Side-chain swaps in a nanobody against 8-oxo-dGTP diphosphatase

The surface that the binder covers on this bacterial 8-oxo-dGTP diphosphatase mixes aromatic and other nonpolar side chains with exposed backbone and charged groups, including several lysines. The binder, a nanobody of 123 residues, reaches it mainly through CDR3, the third of its binding loops.

Target sequence: MKVVKVTGAIIQNKNKFLICRRGPNEKASGYWEFPGGKLELNETLEDCMLRELKEELCIDGVLHSLYDNYSFKAKEVTYDLYFFRIKKYHGKLTKTVHDAIKWVELKDFDNYSFLPGDEPLITKLKKDDNI

Starting binder: QVQLVESGGGLVQAGGSLRLSCAASGSNLDYYDVGWYRQAPGKERELVAAIVVKRDLKYADSVKGRFTISRDNAKNTVYLQMNSLKPEDTAVYYCNFGLVLFRVSEGGDDDYWGKGTPVTVSS

Every structure and outcome here is a computer prediction, and none is a laboratory measurement. Numbering runs sequentially along each chain and follows no antibody scheme. All swaps are in the binder, and each mutant is built on and compared with the baseline, the best design so far.

Binder L101, in CDR3, lies against target F72, P116 and G117, with a backbone-to-backbone hydrogen bond to the last. What happens to binding with L to M at position 101?

Result: It is predicted to fall sharply. The mutant has no reliable placement on the target, which suggests that the longer, more flexible methionine is a poor substitute for leucine's branched shape.

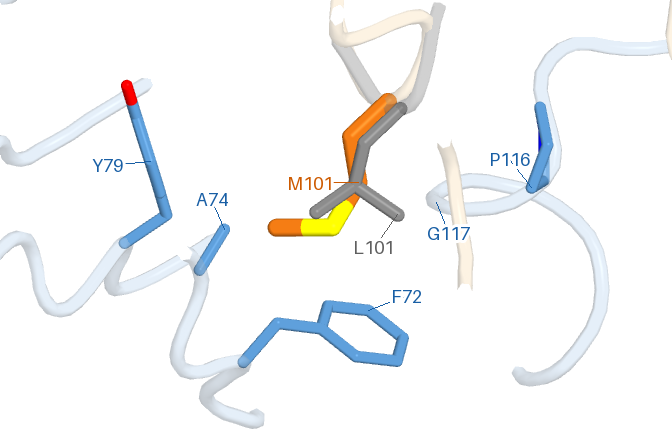
L to M at position 101, with the old side chain gray, the new one orange, and target residues including F72, P116 and G117 blue. Here and below, any dashes link polar atoms that lie close in one sampled model; a bond that most other predictions lack is treated as absent in the text.

Binder N28 grazes target K73, and binder Y32 grazes target A74 and K75. Binder F102 rests on target F72, Y79 and L81, while binder D110 hydrogen-bonds to target Y79. Is binding enhanced by combining N to A at position 28, Y to G at 32, F to L at 102 and D to E at 110?

Result: No, predicted binding is greatly reduced. No dependable complex emerges, and the loss cannot be assigned to any one swap.

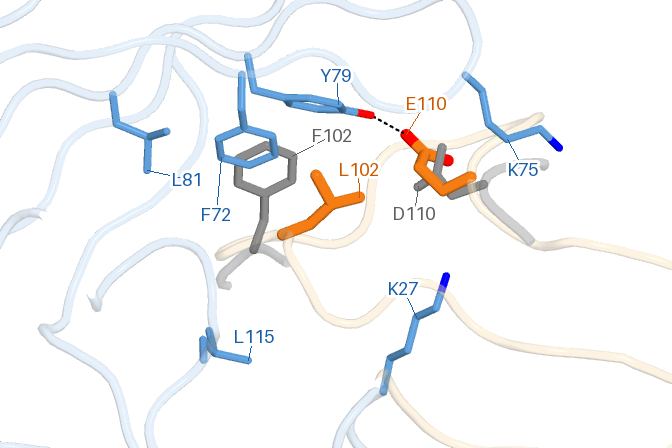
F to L at position 102 and D to E at 110, near target K27, F72, Y79 and L81.

Is complex formation favoured or disfavoured by F to L at position 102 alone, replacing the ring that meets target F72, Y79 and L81?

Result: Favoured, in the prediction, and this becomes the baseline. Leucine keeps only the packing with target Y79, so contacts do not explain the gain. The previous loss presumably involves the other swaps or their combination with this one.

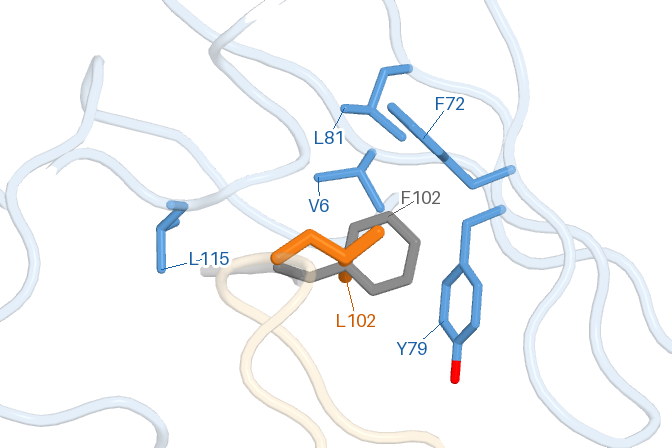
F to L at position 102, near target F72, Y79 and L81.

Binder R103, in CDR3, forms salt bridges with target E33 and D118, hydrogen-bonds to target R22 and F34, and touches target V6, G36 and G37. True or false: R to Y at position 103 weakens binding?

Result: True, it is predicted to weaken. Tyrosine packs into the same area and hydrogen-bonds to the backbone of target G36 and G37, but forms no salt bridges. This acidic spot probably prefers a positive charge.

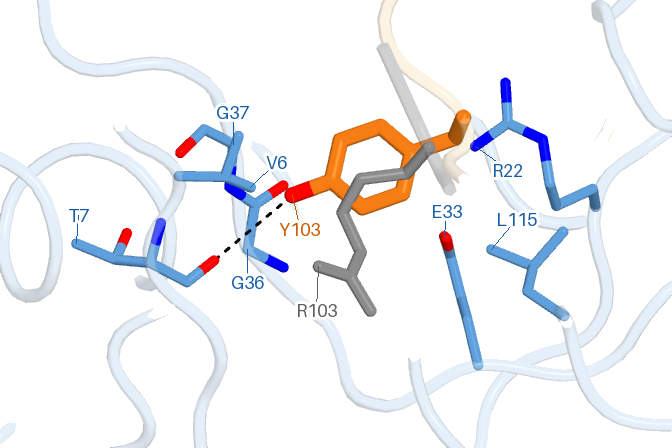
R to Y at position 103, near target R22, E33, G36 and G37.

Binder R55 brushes target S113, and binder L101 sits on target F72 and P116. Binder D111 pairs with target K27, and both it and binder Y112 contact target K75. What happens to binding with R to Q at position 55, L to A at 101, D to S at 111 and Y to K at 112?

Result: It is expected to drop steeply, and the binder's placement becomes uncertain. Lost leucine packing may contribute, but this mutant does not isolate it.

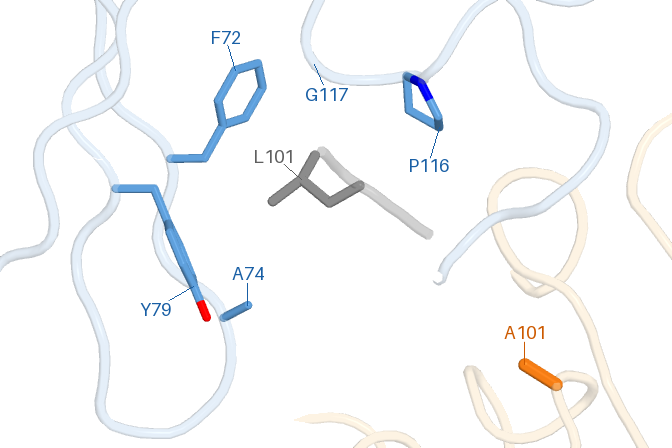
L to A at position 101, laid onto the earlier pose beside target F72, P116 and G117.

Binder D33, in CDR1, touches and hydrogen-bonds to target Y31. Does D to F at position 33 enhance binding?

Result: No, it reduces predicted binding. The binder shifts, the new ring meets target K27, and packing is lost between binder V100 and target Y31, among other places. The aspartate's hydrogen bond may help to orient the binder.

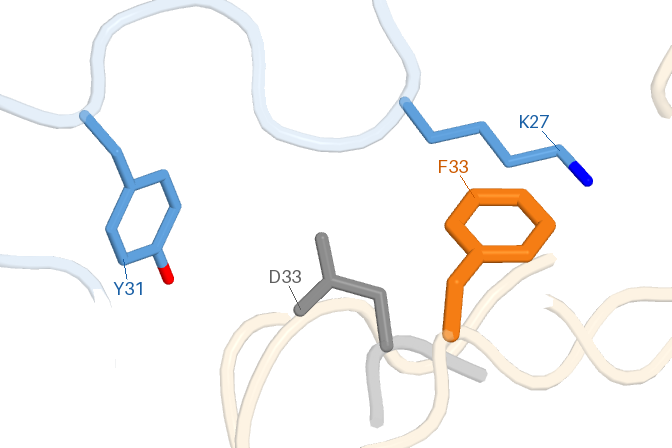
D to F at position 33, with target K27 and Y31.

Binder D110, in CDR3, now makes only glancing contact with target K27, K75 and Y79. Is complex formation favoured or disfavoured by D to Y at position 110?

Result: Strongly disfavoured, as modelled. Tyrosine does lie against target K75, but a small acidic side chain may suit these lysines better than a bulky neutral one.

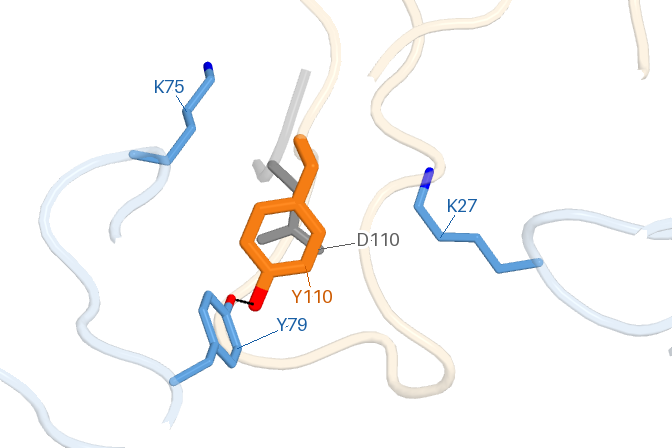
D to Y at position 110, with target K27, K75 and Y79.

Binder Y112, at the end of CDR3, leans on target K75. True or false: Y to R at position 112 makes a weaker binder?

Result: True, computed binding weakens. Arginine still touches target K75 but brings like charges together. That repulsion plausibly outweighs gains elsewhere, such as a salt bridge from binder K54 to target E119.

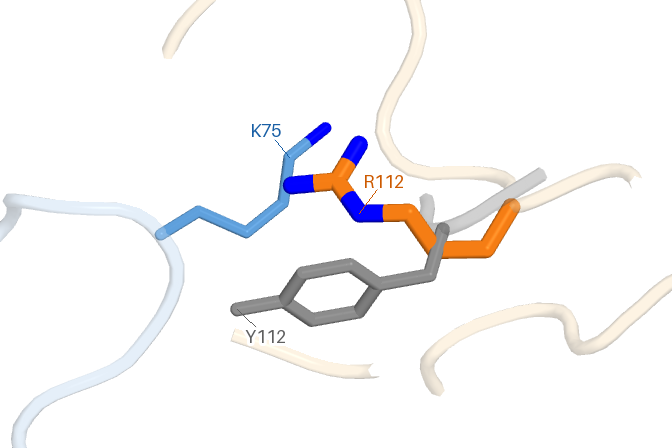
Y to R at position 112, beside target K75.

The binder's own Y31, in CDR1, packs against target F72. What happens to binding with Y to R at position 31?

Result: It is predicted to go far down. No trustworthy arrangement is found, perhaps because a flexible, charged side chain cannot replace the contact between two aromatic rings.

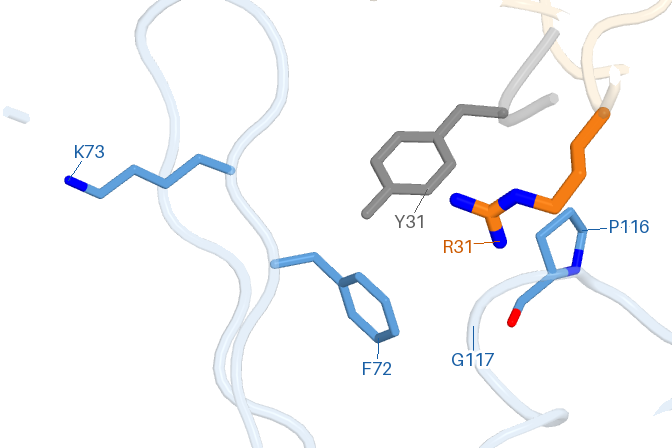
Y to R at position 31, laid onto the earlier pose near target F72, K73 and P116.

Binder L101 still rests on target F72 and P116 and bonds to the backbone of target G117. Does L to V at position 101 enhance binding?

Result: No, modelled binding is much reduced, with no settled complex. Since valine and methionine both fare badly, this site appears to need leucine's reach and shape as well as its nonpolar character.

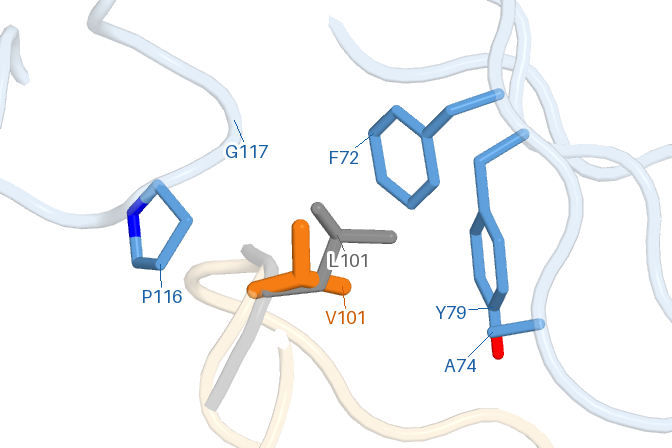
L to V at position 101, near target F72, P116 and G117.

Binder D30, in CDR1, just reaches target P116. Is complex formation favoured or disfavoured by D to E at position 30?

Result: Disfavoured, by the prediction. Glutamate keeps the charge and makes no lasting contact with the target. So small a change in contacts leaves the loss unexplained.

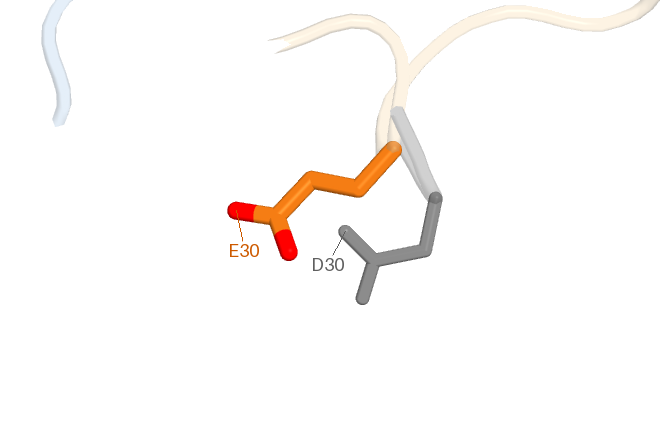
D to E at position 30, with no target residue close enough to draw.

Binder D111, in CDR3, has a salt bridge to target K27 and a backbone hydrogen bond to target K75. True or false: D to N at position 111 weakens binding?

Result: False, predicted binding strengthens, and the swap joins the baseline. Asparagine holds no steady contact, but in CDR2 binder V53 gains backbone hydrogen bonds to target Y31 and S113, and binder K54 meets target Y31. Releasing one contact may let another loop settle better.

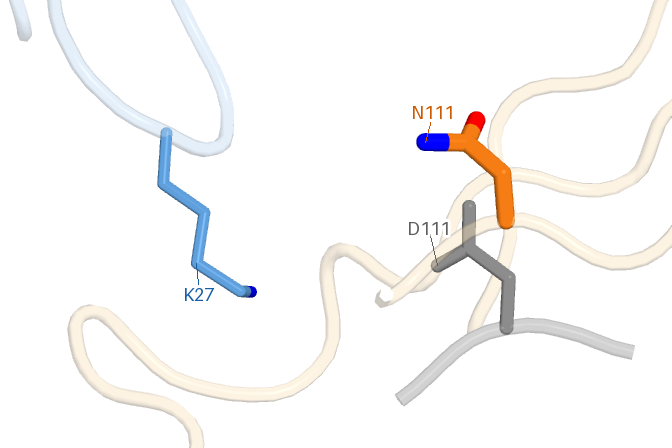
D to N at position 111, with target K27.

Besides making those hydrogen bonds, binder V53 lies against target G30 and Y31. What happens to binding with V to F at position 53?

Result: It is expected to stay about the same, and the baseline stands. Phenylalanine trades the hydrogen bond with target S113 for packing against it, while binder K54 loses contacts with target Y31 and S113. Gains and losses seem to cancel.

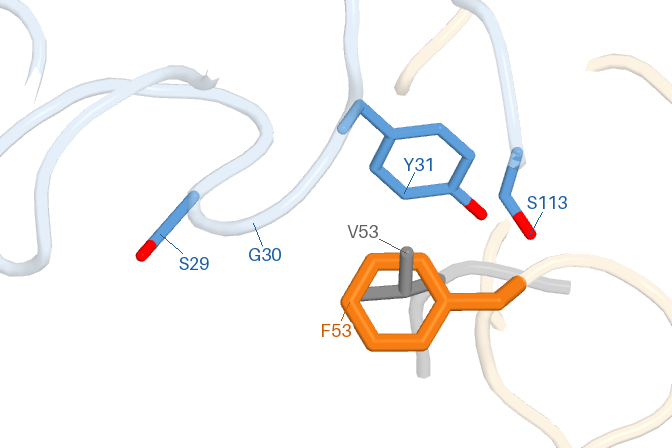
V to F at position 53, near target G30, Y31 and S113.

Binder Y112 remains against target K75. Does Y to K at position 112 enhance binding?

Result: No, it reduces computed binding. Lysine finds no stable partner, and nearby binder D109 and D110 lose bonds to target K75 and K27, respectively. As with arginine, a positive charge seems unwelcome beside these lysines.

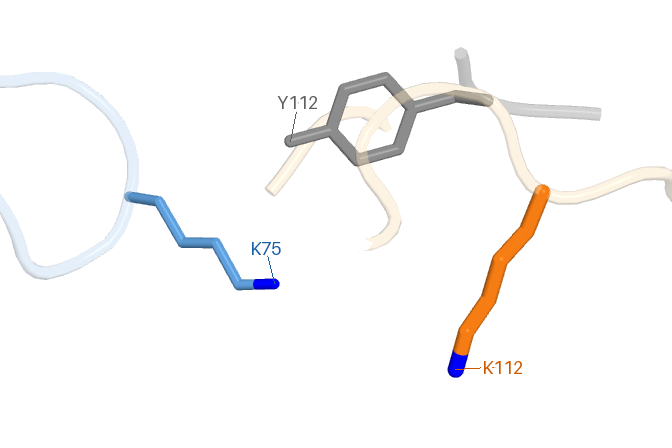
Y to K at position 112, with target K75.

Binder D56, in CDR2, has no consistent contact with the target. Is complex formation favoured or disfavoured by D to T at position 56?

Result: Neither; predicted formation is essentially unaffected, and the baseline stays. Threonine is equally uninvolved, which probably explains the tolerance.

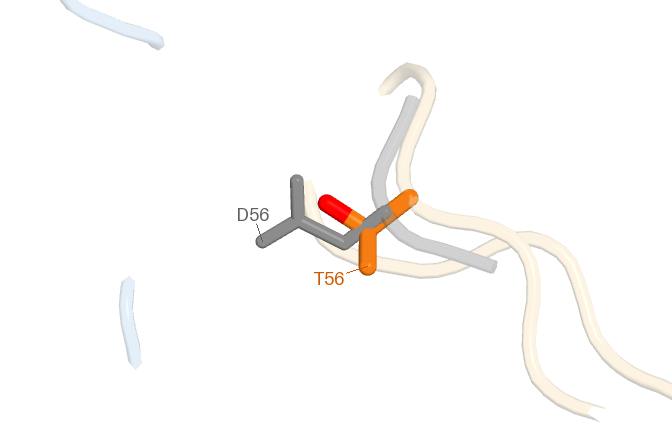
D to T at position 56, with no target residue near enough to show.

Binder V53 contacts target G30, Y31 and S113, binder G98 has no steady partner, and binder L99 makes a backbone hydrogen bond to target K27. Binder R103 pairs with target E33 and D118 but sits near the like charge of target R22. True or false: combining V to F at position 53, G to K at 98, L to D at 99 and R to K at 103 weakens binding?

Result: False, it is predicted to strengthen, and all four swaps enter the baseline. Binder D99 gains a salt bridge to target K27. Binder K103 keeps the bridge to target E33, losing both the one to D118 and the close approach to R22's charge. Binder F53 adds packing with target S113, while binder K98 has no steady contact. Better charge matching may help, but no single swap can take the credit.

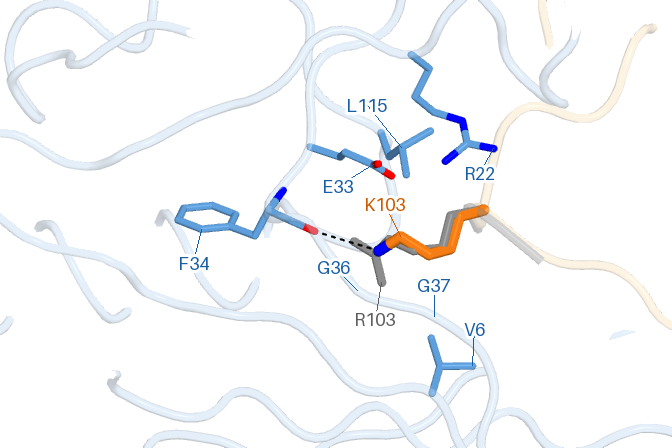
R to K at position 103, near target V6, R22, E33 and F34.

Binder D33 bonds to target Y31, and binder D99 and D110 contact target K27. Binder E106 forms salt bridges with target K2 and K38 and touches target V4, V77 and Y79. What happens to binding with D to T at position 33, D to R at 99, E to R at 106 and D to S at 110?

Result: It falls heavily in the prediction, leaving no reliable complex. Removing four acids and putting two arginines near target lysines plausibly turns attraction into repulsion, though the swaps cannot be separated.

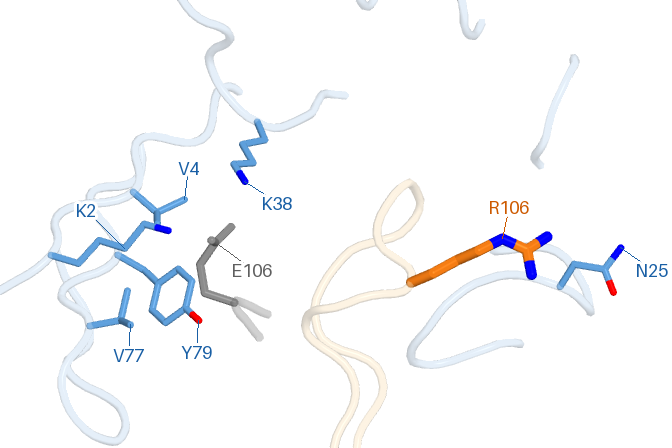
E to R at position 106, laid onto the earlier pose near target K2, K38 and Y79.

Binder L102 now nestles against target F72, Y79 and L81, with a backbone hydrogen bond to target K27. Does L to D at position 102 enhance binding?

Result: No, expected binding is far weaker. Aspartate leaves those residues and pairs with target R22. The new salt bridge apparently cannot repay the lost nonpolar packing.

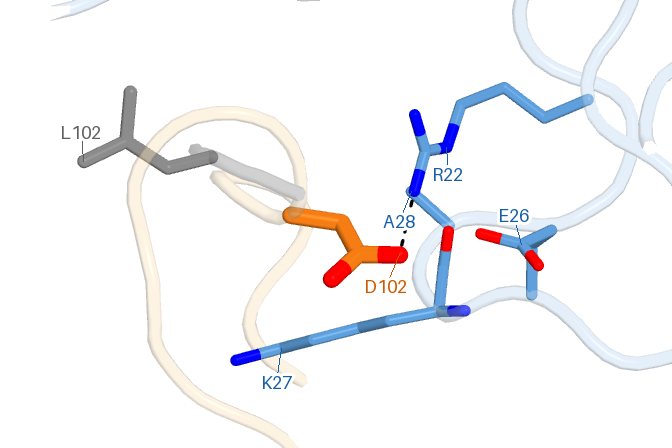
L to D at position 102, with the old binder laid onto the new pose near target R22, E26, K27 and A28.

The best design overall carries V to F at position 53, G to K at 98, L to D at 99, F to L at 102, R to K at 103 and D to N at 111. It is predicted to bind far better than the start, with a confidently modelled interface.

Final binder: QVQLVESGGGLVQAGGSLRLSCAASGSNLDYYDVGWYRQAPGKERELVAAIVFKRDLKYADSVKGRFTISRDNAKNTVYLQMNSLKPEDTAVYYCNFKDVLLKVSEGGDDNYWGKGTPVTVSS

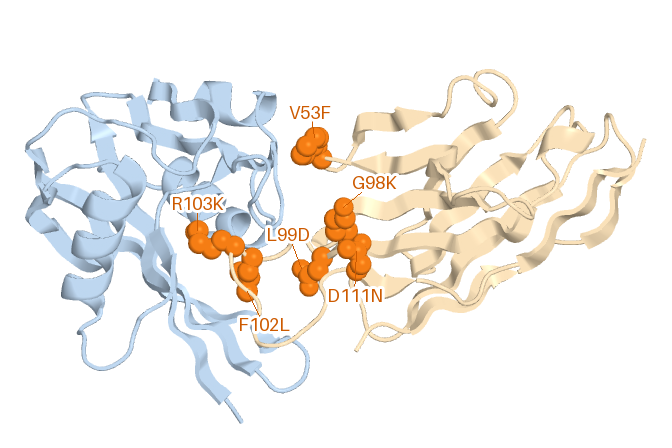
The whole final complex, with the target pale blue, the binder pale orange and side chains that differ from the start as orange spheres.

The predictions favour an interface carried by CDR3 around a nonpolar centre. Binder position 101 does best as leucine, against target F72 and P116, and position 102 as leucine, against target F72, Y79 and L81. Around them, the favoured design has a positive side chain at 103 facing target E33, and acids at 99, 106 and 110 near target K2, K27 and K38, although 99 and 106 are tested only in combinations. Support comes from binder tyrosines at 31 and 112, aspartate at 33, and valine or phenylalanine at 53, while neutral asparagine outperforms aspartate at 111. In the binder, the predictions argue against reshaping L101, lengthening D30, placing an acid at 102, putting aromatic rings at 33, 103 or 110, and adding positive charge at 31 or 112.